# A helical minibinder against a starvation-inducible DNA-binding protein

The target is the starvation-inducible DNA-binding protein from Propionibacteriales.

Target sequence: MGAHRASPLGPGSKVARFLQPMLVDLLALVLNGRQALWHLRGHQRVRFRLELLVSDAWRFADEVAARMVSLGVPADGRPSTVTTTTSVPELVAGFLTEDKTVSAVVDQVEAVLARARDAVACLAEVDPVSRGVAVDLVRRLESHRVVLVGRQPL

Starting binder sequence: NDIIDALFIIYLRIYKIARRLSGDNDDDSEEDIPEKIERLLDNLLDNDDSEEDSSEVEEEIAQVLQLIKELLRRLARRRRRRRR

This is the structural model for those sequences.
Amino acid sequence: MGAHRASPLGPGSKVARFLQPMLVDLLALVLNGRQALWHLRGHQRVRFRLELLVSDAWRFADEVAARMVSLGVPADGRPSTVTTTTSVPELVAGFLTEDKTVSAVVDQVEAVLARARDAVACLAEVDPVSRGVAVDLVRRLESHRVVLVGRQPL
Amino acid sequence: NDIIDALFIIYLRIYKIARRLSGDNDDDSEEDIPEKIERLLDNLLDNDDSEEDSSEVEEEIAQVLQLIKELLRRLARRRRRRRR
């Protein structure tokens, strides 16, 4: 066995199998989070936390896309791709109560977490750098989830 | 109230930088600086919804300001290192 070398499918192609779903799920979370923020009235604590969550979702989407590009694989965050391939649940349109808003956002965070945890598990031996991005995402989303679940209205 | 709103806006504007810097803390830190700021801002937003003693609110505002100042100081040191 000589020096290790990527196959024709390469580590980039295998890595993209796990990063692309993270990307689309993060973008769906960004849009659904902004949708929720538009329809909250006077709920400053929940609004504050959603703003931070959306900022993280954007930051990690950029980081995931940048990693894919650095590996020579295209990232696909087009709206049609997000809507047809995301695992994030649809957010009901219109006004929702604070309780329903928090519950819906937690469900979305859980969907992104499931995707990121798959990447953590599957990338361990394939690409430690990409795994590191997924680990960081898991850590941040778990922190957001704890705060959102603990901040019930009333 | 106006001051609490301003602190909230300031922190949102620096949030991306604040989260990137959080990994630079030494072992002596019991809680990273962004987490402390976020907890204090949560408390201040709770107090804004209730009838609260103004001296306690002023102490919390001062703590948030000191923590933001520390974040900005760390950012200035990091930019100086890059300039070489």

Nothing here is measured in an experiment; all structures and effects on binding are computational predictions.

## Helix 2 and the surface around target F48 and R49

The first variant is F8L+K16N+E38V. On helix 1 of the binder, F8 rests against target F48 and K16 just grazes target S55. On helix 2, E38 forms a salt bridge with target R49 and lies against target L52. Computed binding goes down sharply, and the model cannot place the binder with confidence. Valine cannot pair with arginine, so the lost charge at position 38 is a plausible cause, though the other changes may contribute.

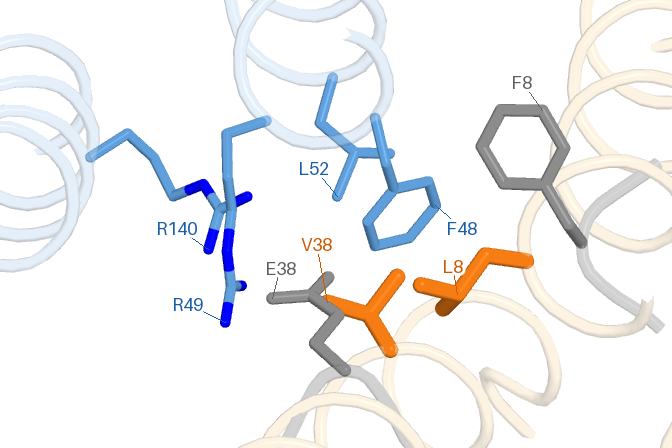
E38V and F8L near target F48, R49, L52 and R140, with old side chains in gray, new ones in orange and target residues in blue. These views use one predicted model apiece and draw its polar contacts as dashes; a bond that most other predictions lack is treated as absent in the text.

Next, E38W+D46E replaces the same glutamate and lengthens binder D46, a loop residue that pairs with target R45 and R151. Again computed binding falls a long way, leaving no reliable pose to inspect. D46E preserves its charge, while E38W puts a large neutral ring where an acid met an arginine. Suspicion therefore falls on position 38, although neither change is tested alone.

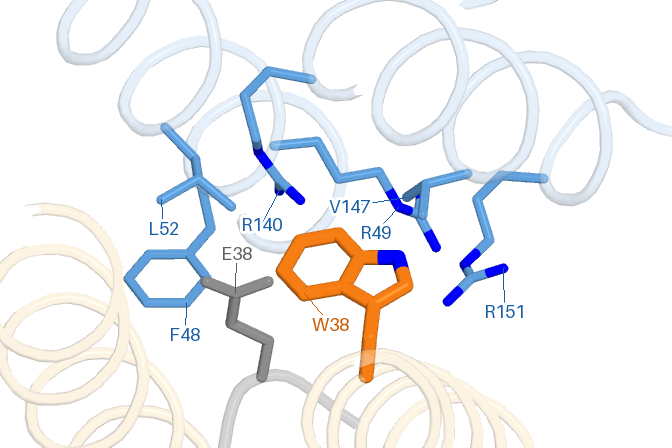
E38W beside target F48, R49, L52 and R140.

F8L+R19A+D42M revisits the binder's contact with target F48 and removes two charges. Binder R19 lies against target R59 and R140, close to a charge like its own, and binder D42 bridges to target R49 and R151. Computed binding stays about level, so the starting design remains the parent sequence, the best so far and the one on which changes are made.

L8 touches target Q44 and F48, A19 still reaches target R59, and M42 settles against target F48. New packing and reduced repulsion may offset the lost salt bridges. Leucine at position 8 is evidently tolerable in this company, which makes it a less likely culprit in the first variant.

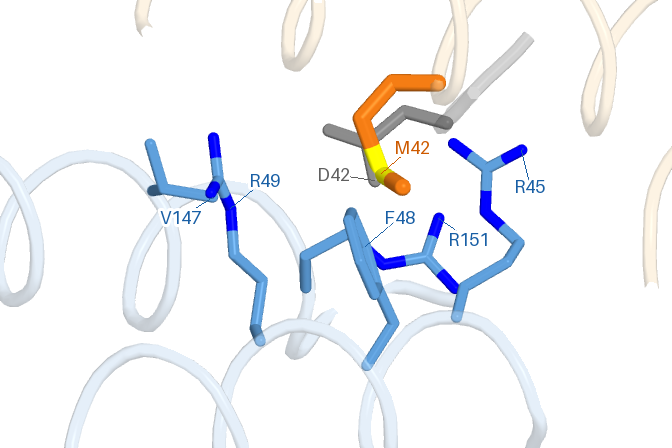
D42M among target R45, F48, R49, V147 and R151.

In D5E+D42L+N43R, only binder D42, with its bridges to target R49 and R151, has steady contacts to give up; D5 and N43 have none. Computed binding goes up, and this variant becomes the parent sequence.

The longer E5 hydrogen-bonds to target Q44 and touches F48. L42 fits against target R49, L52 and V147, while R43 makes no lasting contact. Elsewhere, binder K16, E35 and D46 gain salt bridges to target D62, R139 and R49 respectively, and binder Y15 loses a hydrogen bond to target R140. Leucine plausibly suits this partly nonpolar patch, which includes the carbon stem of an arginine, but the credit belongs to the three changes together.

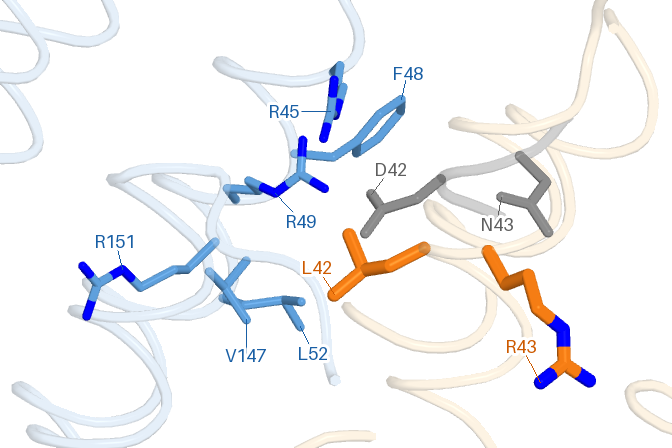
D42L and N43R, shown with target R45, F48, R49, L52 and V147.

## Helix 1 along target L52, S55 and D56

Y15V+L42F shrinks one side chain and enlarges another. Binder Y15 lies across target S55 and D56 and hydrogen-bonds to D56, while L42 occupies the patch at target R49, L52 and V147. The result is a drop in computed binding.

F42 finds target R45, F48, R49 and L52, but V15 hardly reaches target S55, and the bridge from binder K16 to target D62 disappears. The likeliest explanation is that valine is too short to cover the surface the tyrosine ring covered, and that the packing of F42 does not compensate.

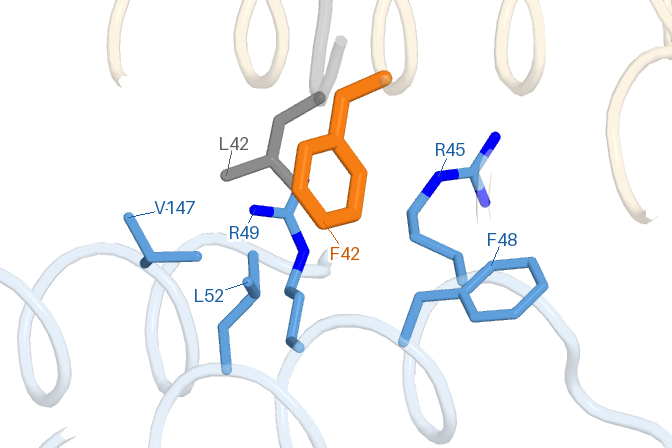
L42F against target R45, F48, R49, L52 and V147.

The next variant, L12W+R19K+E35D, keeps each residue's charge. Binder L12 nestles among target F48, E51 and L52, R19 sits near target R59, R139 and R140, and E35 pairs with the last two of those arginines. Computed binding goes down steeply, with no dependable placement of the binder. Tryptophan may be too bulky for the space leucine fills, and the shorter aspartate may also reach its partners less well.

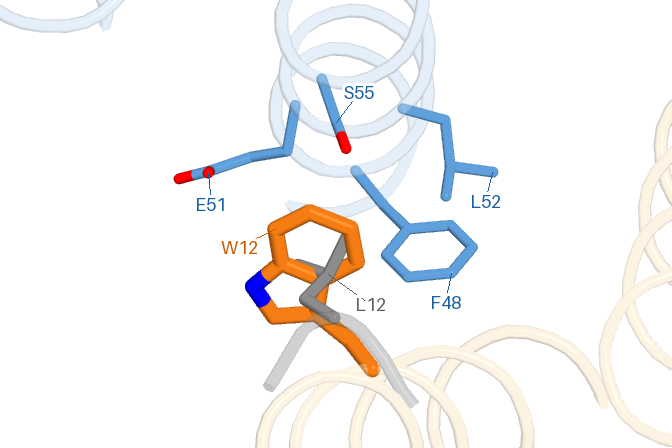
L12W next to target F48, E51, L52 and S55.

L12A+Y15R+R19F changes three successive turns of binder helix 1: L12 at target F48, E51 and L52, Y15 at target S55 and D56, and R19 at target R59. Here too the loss in computed binding is large, and the pose is uncertain. Alanine would leave much of the leucine's space empty. Arginine at position 15 could in principle pair with target D56, but it would also bring positive charge toward target R59 and R140. Either effect could matter.

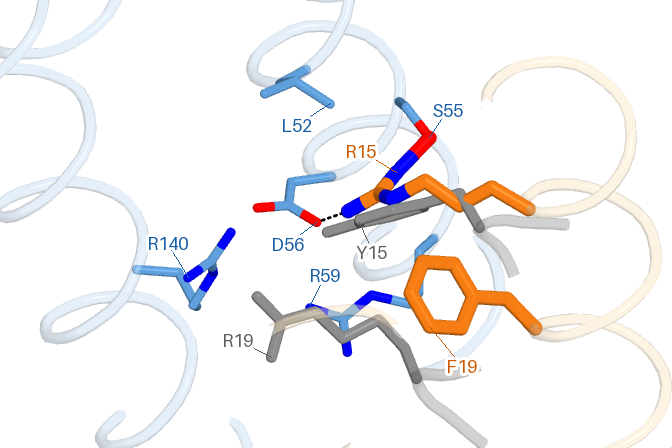
Y15R and R19F with target L52, S55, D56, R59 and R140.

With F8N+K16M+E38W, the binder changes the ring that touches target F48 and L52, the lysine that pairs with target D62, and the glutamate that now bridges to target R140 while lying on L52. Computed binding ends up far below that of the parent sequence, and no convincing complex emerges. Both salt bridges become impossible, and a polar amide is offered to a nonpolar surface. The result adds to the case for keeping E38 without isolating it.

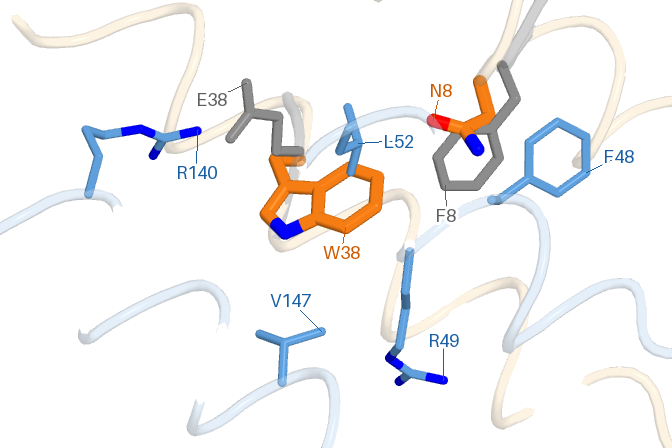
E38W and F8N, overlaid on the parent sequence's pose, near target F48, R49, L52 and R140.

E5A+L12M+Y15F alters binder E5, which hydrogen-bonds to target Q44 and touches F48, along with L12 at target F48, E51 and L52. It also removes the hydroxyl from Y15, the hydrogen-bond partner of target D56. Computed binding is essentially unchanged, and the parent sequence is kept.

A5 only brushes target F48, M12 rests on target L52, and F15 covers target S55, D56 and R59. Two hydrogen bonds go without evident net cost. This suggests that the ring at position 15 matters more than its hydroxyl, and that position 12 accepts another medium-sized hydrophobic residue.

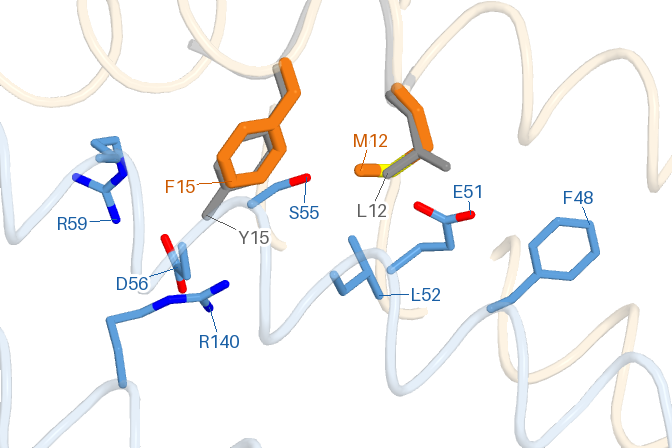
Y15F and L12M along target F48, E51, L52, S55, D56 and R59.

## The binder's contacts around target R45 and F48

L42T+A76N swaps the binder leucine lying on target R49, L52 and V147 for a small polar residue, and changes A76 on helix 3, which has no steady contact with the target. Computed binding goes down.

T42 hydrogen-bonds to target R49 but gives up the leucine's packing, and binder K16 loses its bridge to target D62. N76 stays out of the interface. The lost packing could be responsible, but so could an indirect effect of asparagine, which favors helices much less than alanine does.

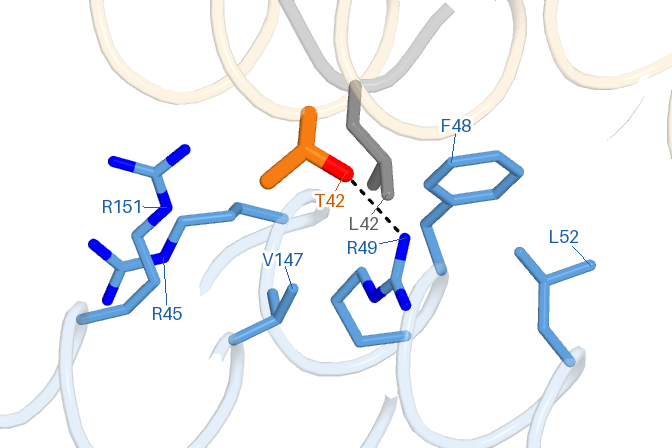
L42T near target R45, F48, R49, L52 and V147.

F8A+L42T makes the same change to binder L42 and also trims F8, which lies on target F48 and L52. This time computed binding goes up, giving a new parent sequence.

A8 still touches target F48, and T42 both hydrogen-bonds to target R49 and packs against R45 and R49. Binder Y11 gains contact with target F48 and Y15 recovers its hydrogen bond to target R140, although the bridges from binder K16 to target D62 and from binder D46 to target R49 are lost. A smaller residue at position 8 may let helix 1 settle differently around target F48. Since L42T appears in both this variant and the previous one, it cannot decide the outcome by itself: F8A helps, A76N hurts, or both.

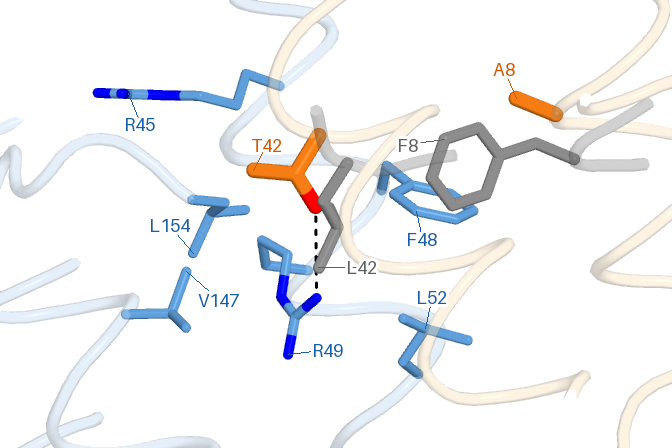
L42T and F8A with target R45, F48, R49 and L52.

In R39K+L41F+D48A, binder L41 is the residue with a firm contact, against target F48. Binder R39 has no steady partner, and D48, in the loop, only skims target R151. Down goes computed binding.

F41 still meets target F48, while K39 and A48 hold no steady contacts. Binder K16 picks up target S55, and binder Y11 loses target L52. The larger ring might disturb the neighboring packing, or the loop might miss its negative charge, but the contacts do not settle the question.

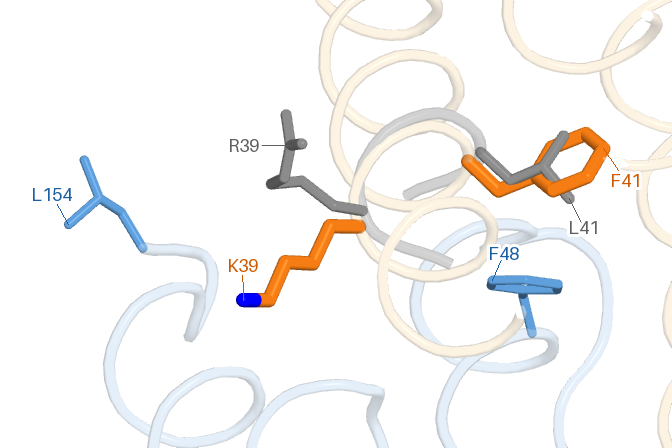
L41F and R39K, with target F48 and L154.

E5F+E38R+T42V replaces binder E5 at target Q44, reverses the charge of E38 at target L52 and R140, and removes the hydroxyl through which T42 bonds to target R49. Computed binding drops heavily, and the model offers no trustworthy pose. An arginine at position 38 would face target R49 and R140, so repulsion is a natural explanation. Every variant that replaces E38 fares this badly, though always alongside other changes.

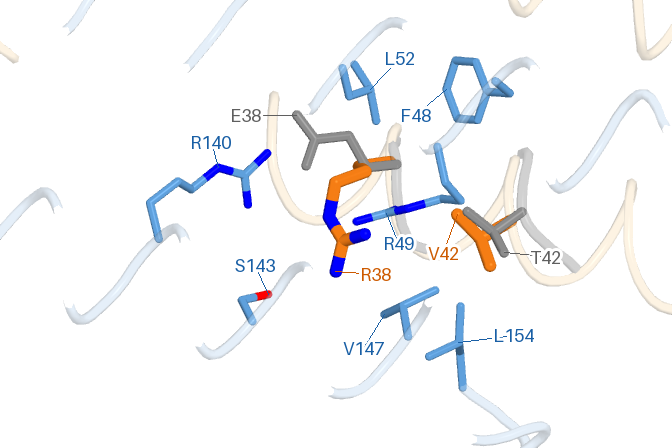
E38R and T42V, overlaid on the parent sequence's pose, near target F48, R49, L52, R140 and V147.

## The binder's outer positions and the rim of the interface

P34M+D49E+L65I changes residues in the binder's helix 2, the following loop and helix 3, none of which steadily touches the target. Computed binding rises, and all three changes pass into the parent sequence.

The new residues make no steady contacts either. Instead, binder E31 takes over from E38 as the partner of target R140, and binder K16 comes to rest on target S55. Binder L12 loses target F48, and Y15 loses target S55. Replacing a proline could alter the start of helix 2 and bring E31 into reach, but that is conjecture, and the contacts do not clearly explain the gain.

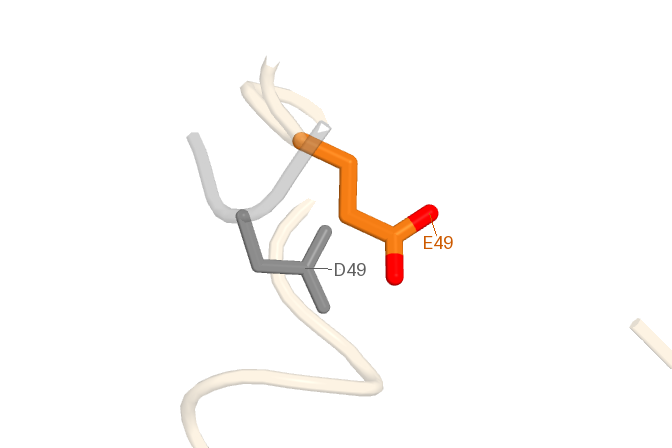
D49E, with no target residue close enough to be drawn.

A8T+Y15K+E31A changes binder A8 at target F48 and the glutamate now bridging to target R140. It also replaces Y15, which lies on target L52 and D56 and hydrogen-bonds to D56 and R140. Computed binding declines.

The binder shifts its pose. T8 keeps target F48, K15 only grazes target L52, S55 and D56, and A31 loses contact, with binder E38 returning to target R140. Lysine forms no salt bridge with target D56 despite their opposite charges. As with the earlier valine and arginine, the missing ring is a likely factor, here compounded by the loss of an acid.

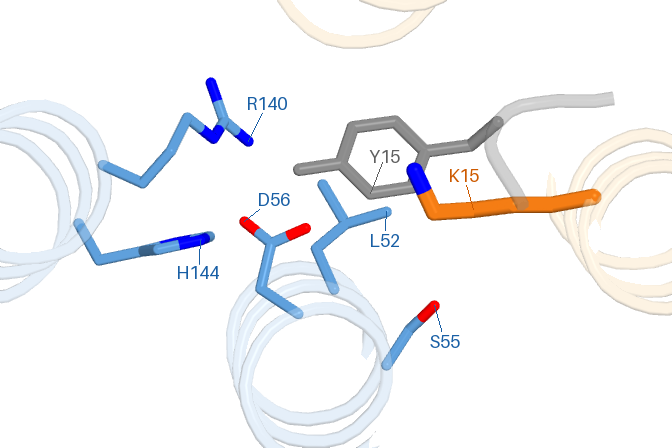
Y15K beside target L52, S55, D56, R140 and H144.

K16R+L45S modifies binder K16, which rests on target S55, and L45, which spans target Q44, R45 and F48 from the end of helix 2. Computed binding goes down relative to the parent sequence.

R16 makes only glancing contact with target E51 and S55, and S45 scarcely reaches target R45. Binder E5 also loses target Q44, and binder D46 loses its salt bridge to target R45. Serine probably removes a hydrophobic support that keeps this end of the interface in place, although K16R may share the blame.

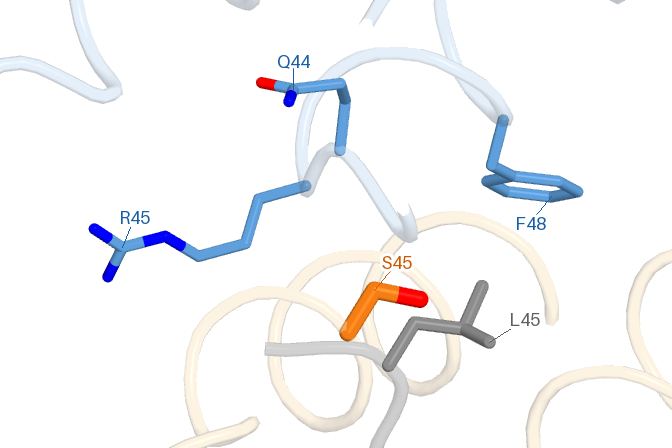
L45S facing target Q44, R45 and F48.

## The whole interface

The best design is the parent sequence established by P34M+D49E+L65I. Relative to the start it carries D5E+F8A+P34M+D42T+N43R+D49E+L65I. Its computed binding is far higher, and its interface is predicted with confidence.

Final binder sequence: NDIIEALAIIYLRIYKIARRLSGDNDDDSEEDIMEKIERLLTRLLDNDESEEDSSEVEEEIAQVIQLIKELLRRLARRRRRRRR

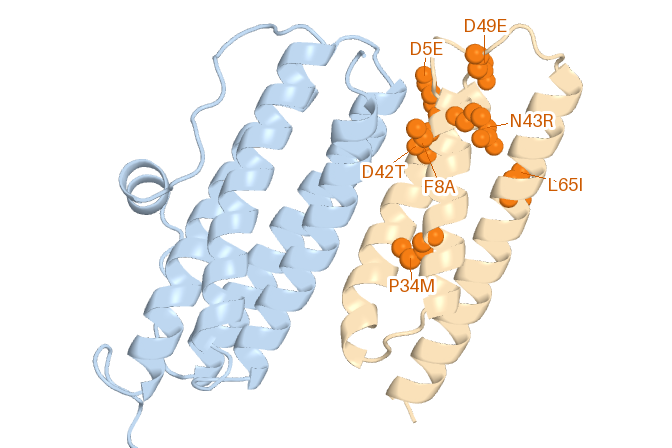
The final complex, with the target in pale blue, the binder in pale orange and side chains that differ from the start as orange spheres.

The predictions favor nonpolar packing around target F48 and L52, bordered by acids that meet the target's arginines. Binder A8, Y11, L41 and L45 surround target F48, with a small residue sufficient at position 8 and leucine the best-supported choice at 41 and 45. Position 12, beside target E51, appears to need a medium-sized hydrophobic residue such as leucine or methionine. Position 15 favors an aromatic ring over target L52 and D56, with the hydroxyl apparently optional.

Among the acids, the evidence is strongest for binder E38, which finally pairs with target R49 and lies on L52. Binder E31 meets target R140, and binder D46 meets target R45. Position 42 does not need a charge: leucine and threonine each appear in an improved design, with threonine hydrogen-bonding to target R49.

The predictions argue against removing or reversing the charge at binder position 38, putting valine or a basic residue at 15, making 12 very large or very small, and shrinking 45 to serine. Lysine is also the safer choice at 16, since every variant replacing it loses computed binding. All these preferences are inferred from changes made in combination, so the patterns that recur deserve the most weight.